A tyrosine on a loop, flanked by a histidine and a valine, was the most distinctive residue of the binding site on the target, a NadR/Ttd14 AAA domain-containing protein from Chloroflexota. The starting design was a helical minibinder of 94 residues. All structures and outcomes described here were computed, and none came from a laboratory measurement.

Target sequence: MTSSDTRYEIRDTSGEGRQPRMVDRPLITDHRPPATVLPLRIAVVGPCASGKSTLVAALRAAGYEARHPAQEHSYVPDMWRRLVDPDVLIYLDLSHEAYQQRRPKDDAGPDYLAMQRERLAHARAHADLVVDTSGMTAEAVRAYVLAALA

Starting binder sequence: SNKKKVKAVKKATKKLLKKMLKAGGDKKVKKKAKKKAKKLAKKIEKEIDVDGLTLEEEEIIDAAEAVLTFIEHGKFGHLIEDPQFEEYVEVLNN

This is the structural model for those sequences.
């Protein structure tokens, strides 16, 4: 019974970065075409096998401007921010056990994910939404994230 | 200049990727490529001024660092079929 282990975390991070709101804009500025009611810029980060590519595809299908920068492999702590400049940062996490289930031919030890988590630390601290995907299907993650963005 | 450095990183990363893909089961070639990938990643960290990069150059560095990490850690076989890996390779090939 792992449904209670599913969690999300709303960060109360500072406004040092952006505090974007997709529809919150000055009335005298018409920088948006009328058809862009939903264009939140979303960055999805997380360790390998956390489901980033699948979630980004789902977010794009729903009309969001989503990307998954390679933060888990970068020596630049805030590459996610430089590449995407997102309105919303989503961090997808997973346990080492879940990694092994999703990549059964990969015999990487826990140190592989630990290294990636070190490279992800800045993003983790600034995430607007943190999702532990370890006990979740891709569809459950999609549904949860889409509900949280609404 | 960062432009020349980024172009050199792009070219060197592509060469290492090609060498790794063609290595087959040759452990000696793979070991040499891993060592070179580690050295190139350290060179990027030391010599590239990230604050001076254009967005396109940042995307190249991001893709290069990801590919070099894959080469260095030997997780290459099953990661080649990952759509995210294909996106990194596309950046390096443009």

In the starting model, the binder's third helix supplied much of the interface, running from target Arg67 and Leu83 past His73, Ser74 and Tyr75 to Met115 and Arg119. The loop before it met target Val76 and Arg82, and the fourth helix faced target Asp106 and Tyr112. Each variant carried one swap in the binder and was compared with the baseline, the best design up to that point.

The first variant, p.Glu59Lys, was predicted to bind more weakly than the baseline. Binder Glu59, in the third helix, had formed a salt bridge with target Arg67 and rested against target Leu83. With lysine, no reliable bound arrangement emerged. The swap replaced the arginine's acidic partner with another positive charge, which probably turned attraction into repulsion.

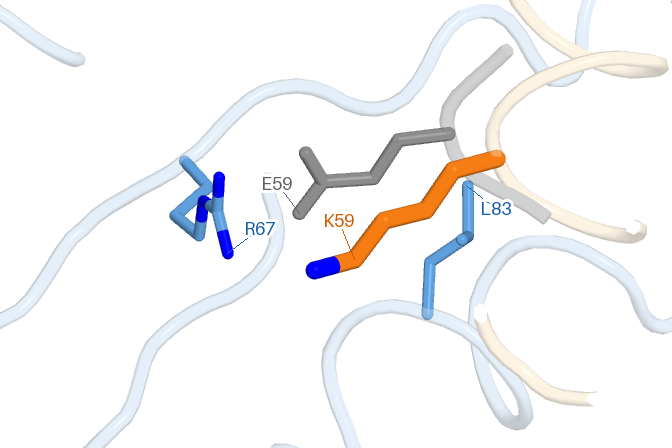
Binder p.Glu59Lys beside target Arg67 and Leu83, with the old side chain in gray, the new one in orange and target residues in blue. Each close-up shows one of several predicted models, with close polar atoms joined by dashes; the text goes by what most predictions agree on, which may be fewer bonds.

Judged against the baseline, p.Glu59Pro conferred diminished predicted binding. The complex again could not be modelled with confidence. Proline cannot pair with target Arg67 and also tends to disrupt helices. Both swaps at this position removed the carboxylate, suggesting that the acid itself was useful.

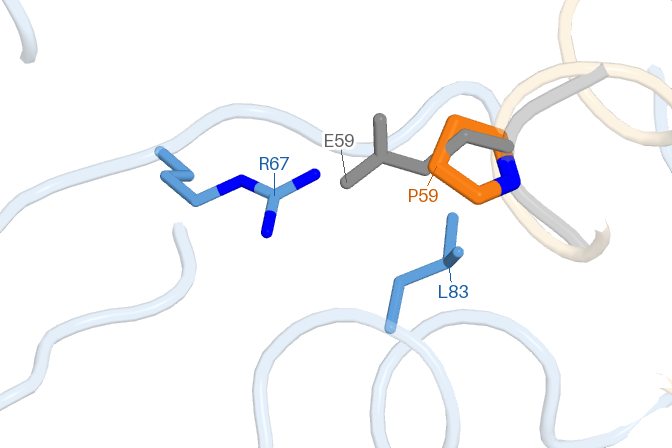
Binder p.Glu59Pro with target Arg67 and Leu83, the variant superimposed on the earlier design's pose.

The p.Val50Asp swap reduced predicted affinity. Binder Val50, in the loop before the third helix, had lain against target Val76 and Arg82, whereas the aspartate variant had no dependable placement. Although an acid might seem suited to a nearby arginine, this position more likely needed a nonpolar group to cover the target valine.

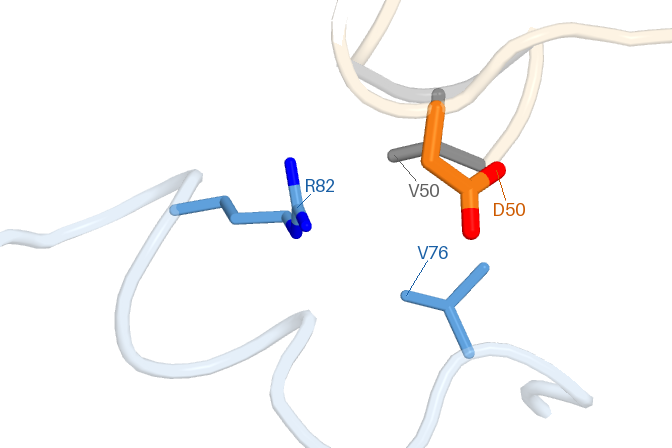
Binder p.Val50Asp with target Val76 and Arg82, the variant overlaid on the earlier design's pose.

For p.Glu45Phe, predicted binding moved in neither direction to any clear degree. Binder Glu45, in the second helix, had only grazed target Tyr75, and the phenylalanine settled against target Val76. Binder Thr69 and Gln84 gained hydrogen bonds to the target's His73 backbone and Lys52, respectively, but the bridge from binder Glu59 to target Arg67 was lost. The gains and the loss may have cancelled, and the swap was not kept.

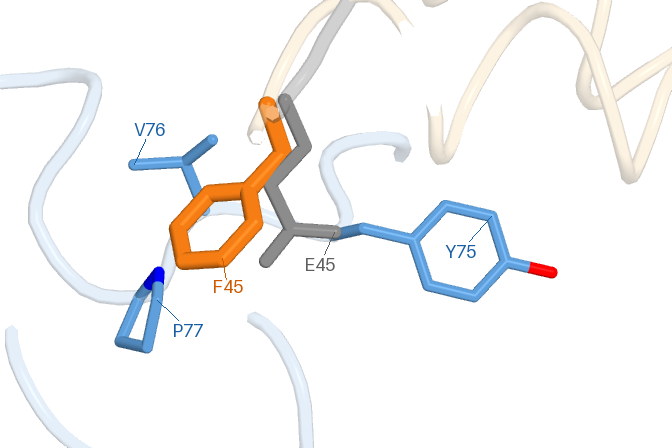
Binder p.Glu45Phe with target Tyr75, Val76 and Pro77, the old binder superimposed on the new pose.

Carrying p.Glu65Arg, the binder was expected to attach less firmly. Binder Glu65, in the third helix, had made a hydrogen bond to target Ser74 while lying against Tyr75. The arginine variant yielded no trustworthy complex. A longer, positive side chain was probably a poor replacement for a carboxylate able to accept a bond from the serine hydroxyl.

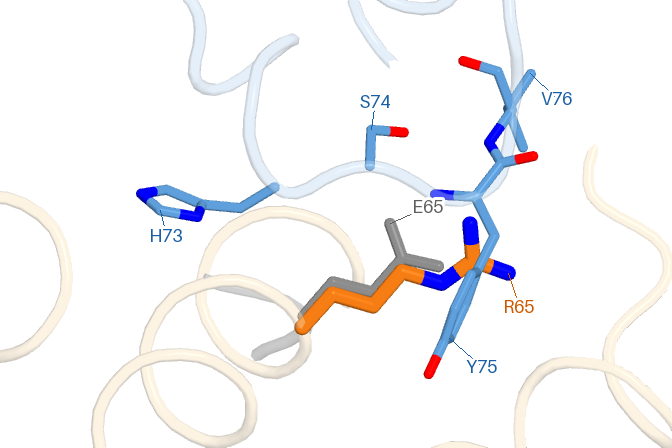
Binder p.Glu65Arg near target His73, Ser74, Tyr75 and Val76.

Against the baseline, p.Tyr88Phe was computed to be the weaker binder. Binder Tyr88, in the fifth helix, had touched target Ala70, and removing its hydroxyl left the binding mode uncertain. That hydroxyl had no identified bond to the target, so the contacts did not explain the result.

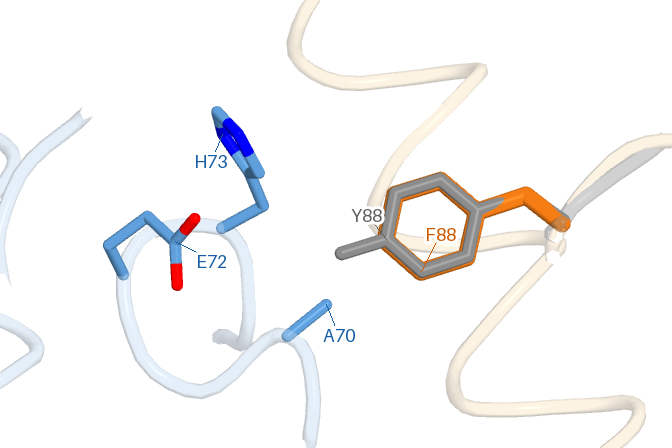
Binder p.Tyr88Phe near target Ala70, Glu72 and His73.

The next variant, p.Gln84Leu, conferred poorer modelled binding than the baseline. Binder Gln84, also in the fifth helix, had brushed target Lys52, Ser53, His68 and Glu72. With leucine, the binder could not be placed confidently. These polar surroundings plausibly suited an amide better than a hydrocarbon, even though the original contacts were light.

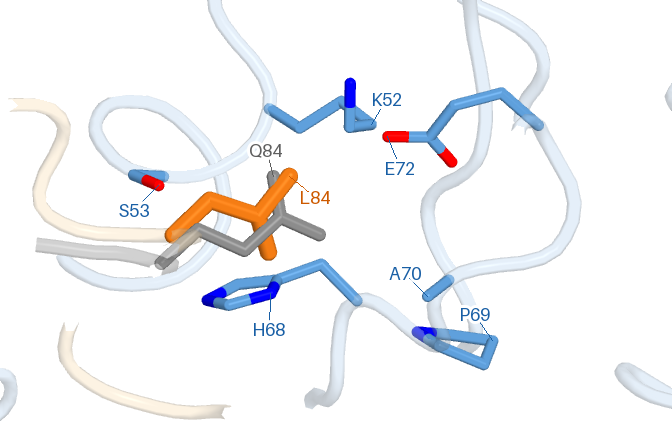
Binder p.Gln84Leu among target Lys52, Ser53, His68, Pro69, Ala70 and Glu72.

The p.Asp51Asn swap was about neutral with respect to predicted affinity. Binder Asp51, in the loop next to Val50, had formed a salt bridge with target Arg82, and asparagine retained a hydrogen bond to it. Binder Phe70 and Lys75 gained packing on target Cys48 and Asp106, respectively, while binder Ala41 left target Tyr75. A neutral acceptor appeared sufficient for the arginine, but the starting design remained the baseline.

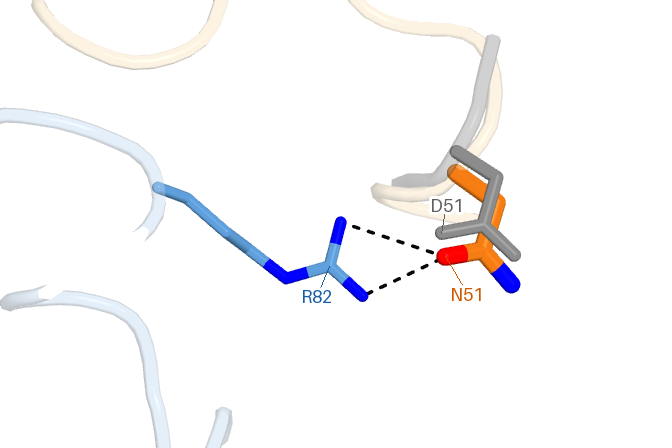
Binder p.Asp51Asn beside target Arg82.

With p.Val89Leu, predicted binding moved sharply upward. Neither valine nor leucine at this fifth-helix position made a persistent contact with the target, but the binder shifted its pose. Binder Ile61 now met target Met79, Phe70 met target Cys48, and Lys75 packed against target Asp106. Binder Ala41 and Ala66 lost their packing on target Tyr75 and His73, and binder Asp82 lost its salt bridge to target Arg103. The benefit was presumably indirect, perhaps arising from altered packing among the binder's own helices. This variant became the baseline.

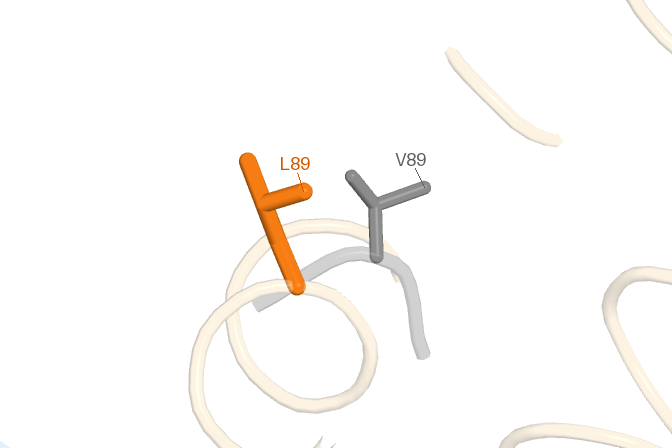
Binder p.Val89Leu, with no target residue near enough to be drawn.

Carrying p.Ala66Asn, the binder was predicted to attach far less firmly than the new baseline. Binder Ala66, in the third helix, had made only glancing contact with target Ala70 and His73, yet asparagine left no credible bound pose. The helix may have approached the target too closely here to admit a larger, polar group. Asparagine also favors helices less than alanine does.

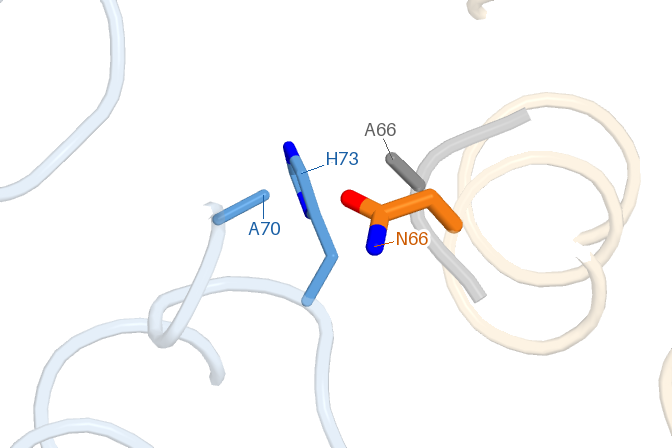
Binder p.Ala66Asn facing target Ala70 and His73.

Compared with the baseline, p.Lys75Arg was weaker in the prediction. Binder Lys75, in the fourth helix, had lain against target Asp106 and Tyr112 and formed a salt bridge with the aspartate. Arginine kept these interactions, added a bridge to target Asp107 and touched Ala108. The pose shifted, however, restoring the packing of binder Ala41 and Ala66 while breaking a bridge between binder Glu87 and target Arg60. The richer local contacts did not account for the decline, which may have reflected the repositioning.

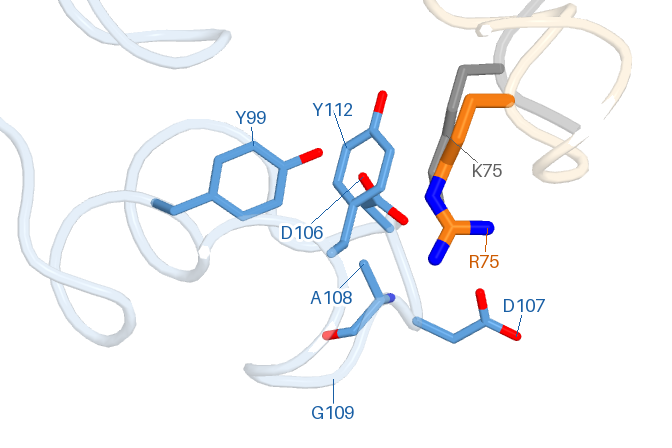
Binder p.Lys75Arg with target Tyr99, Asp106, Asp107, Ala108, Gly109 and Tyr112.

Relative to the baseline, p.Lys75Glu conferred diminished predicted binding. Glutamate stayed against target Tyr112 and found a salt bridge with target Arg103, but it placed a negative charge near Asp106, the lysine's former partner. The binder moved, and its Glu58, Ile61 and Glu65 lost packing on target Arg82, Met79 and Ser74, respectively. Repulsion and the loosened third helix probably outweighed the new bridge.

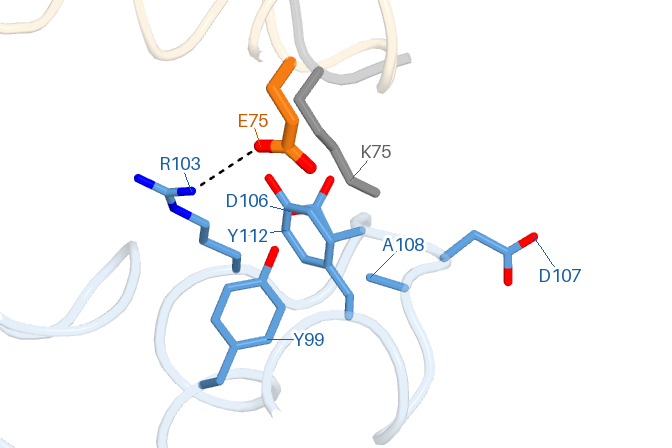
Binder p.Lys75Glu with target Tyr99, Arg103, Asp106, Asp107, Ala108 and Tyr112.

The p.Asp51Pro swap lowered computed affinity. Where binder Asp51 had bridged to target Arg82, proline made only marginal contact. Taken with the neutral asparagine result, this suggested that a polar bond to the arginine mattered more than a formal charge, although proline may also have constrained the loop.

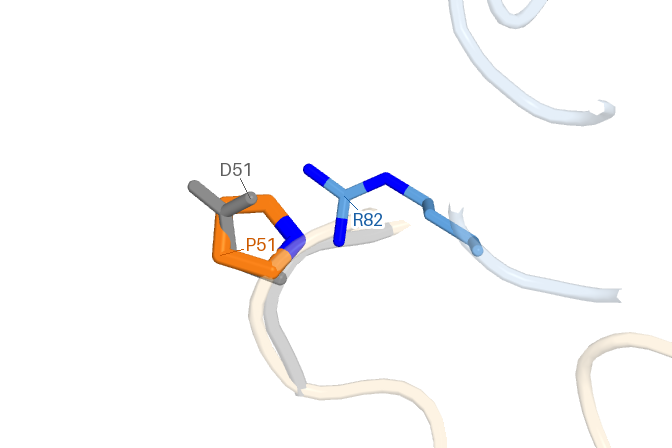
Binder p.Asp51Pro beside target Arg82.

For p.Lys75Thr, the direction of predicted binding was steeply downward. Threonine touched target Tyr112 and formed a hydrogen bond with it, but no longer engaged Asp106. As the pose shifted, binder Ala66 regained target His73 and binder Ile61 lost target Met79. All three replacements of Lys75 displaced the binder and fared worse, so lysine's particular combination of reach, shape and charge seemed to suit this position.

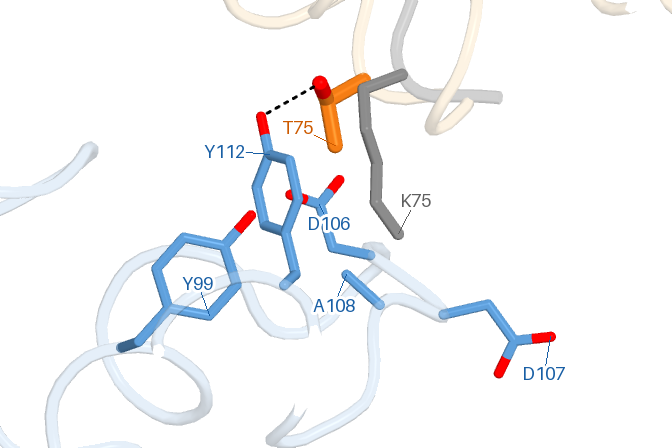
Binder p.Lys75Thr with target Tyr99, Asp106, Asp107, Ala108 and Tyr112.

Carrying p.Phe70Arg, the binder was expected to attach more firmly. Binder Phe70, in the third helix, had rested on target Cys48 and His73. Arginine gave up the cysteine but kept the packing on His73 and added a hydrogen bond to it. Binder Ala41 also returned to target Tyr75, while the bridge from binder Glu87 to target Arg60 disappeared. The histidine probably favored a partner that could both lie against it and donate a hydrogen bond. The swap joined p.Val89Leu in the baseline.

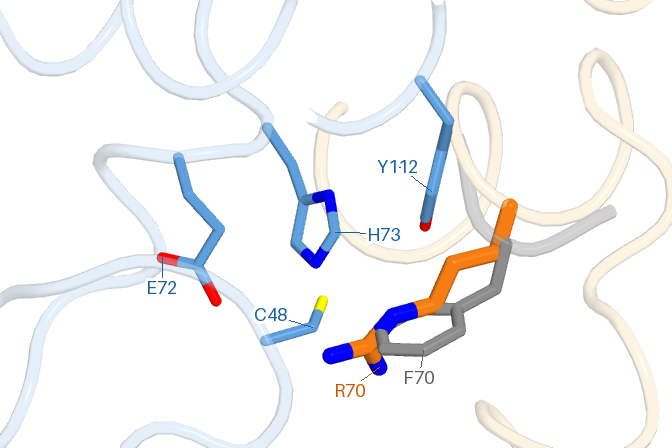
Binder p.Phe70Arg with target Cys48, Glu72, His73 and Tyr112.

Tested against this updated baseline, p.Gln84Leu was predicted to be much weaker. Binder Gln84 now made hydrogen bonds to both the backbone and side chain of target His68, and leucine preserved only the packing. Around target Tyr75, binder Glu65 gained packing and Thr69 gained hydrogen bonds, while Glu45 lost contact. Leucine had thus fared worse in two backgrounds, consistent with a need for polar bonding here.

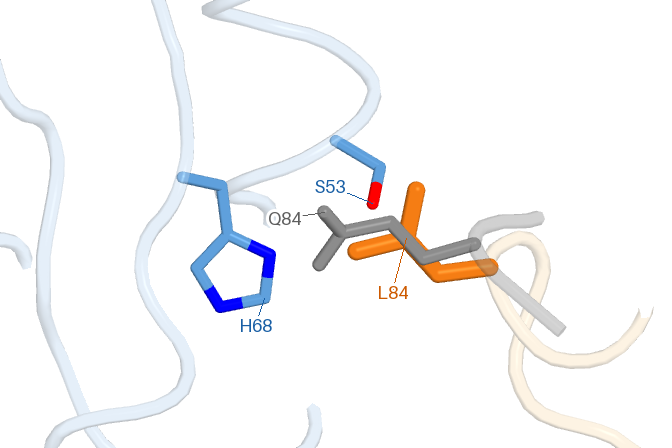
Binder p.Gln84Leu beside target Ser53 and His68.

Judged against the baseline, p.Glu45Met conferred improved predicted binding. Both glutamate and methionine at this second-helix position lay against target Tyr75. With methionine, binder Glu65 also packed on the tyrosine, Thr69 formed a hydrogen bond to it, and binder Glu58 met target Met79. A flexible, nonpolar chain may have fitted the aromatic ring better than an acid did. Phenylalanine had given no gain here, albeit in an earlier background, so hydrophobicity alone may not have sufficed. The methionine was retained.

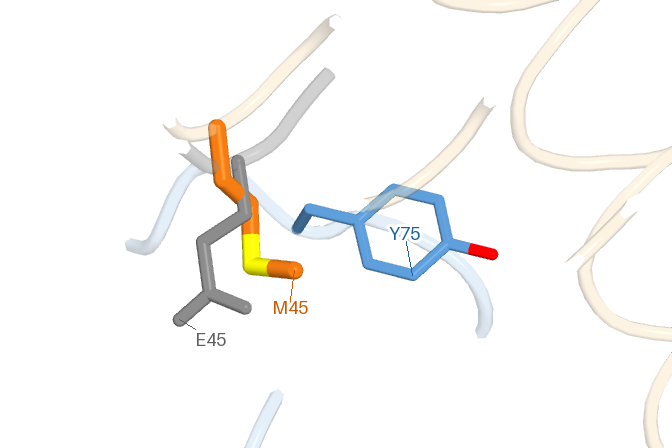
Binder p.Glu45Met beside target Tyr75.

The best design overall was p.Glu45Met + p.Phe70Arg + p.Val89Leu. It had a confidently modelled interface and was predicted to bind far better than the starting design.

Final binder sequence: SNKKKVKAVKKATKKLLKKMLKAGGDKKVKKKAKKKAKKLAKKIMKEIDVDGLTLEEEEIIDAAEAVLTRIEHGKFGHLIEDPQFEEYLEVLNN

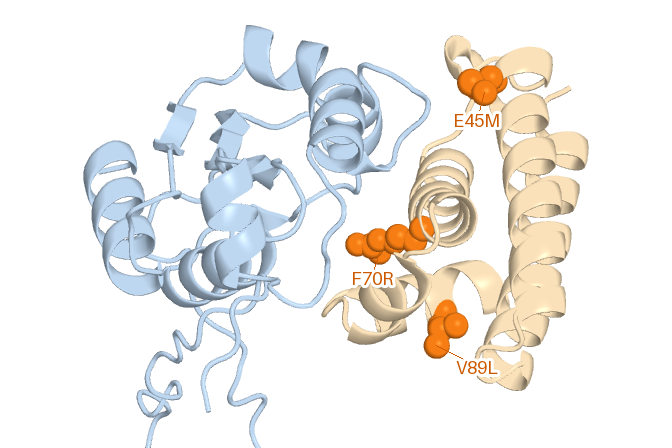
The whole final complex, with the target in pale blue, the binder in pale orange and side chains that differ from the start as orange spheres.

Overall, the predictions favored nonpolar cover for the target's Tyr75 and Val76, supplied by binder Ala41, Ile44, Met45 and Val50, with binder Ile61 and Leu55 against target Met79 and Leu83. Around this packing, they favored specific polar partners: an acid at binder position 59 for target Arg67, aspartate or asparagine at 51 for Arg82, glutamate at 65 for Ser74, arginine at 70 for His73, lysine at 75 for Asp106 and Tyr112, and glutamine at 84 for His68. They also preferred small alanine at binder position 66, tyrosine at 88 and leucine at 89, the last without any steady target contact. The changes to avoid, on these predictions, were charge reversals at binder positions 59, 65 and 75, proline at 51 or 59, an acid at 50, asparagine at 66 and leucine at 84, and even the conservative exchange of Lys75 for arginine was disfavored.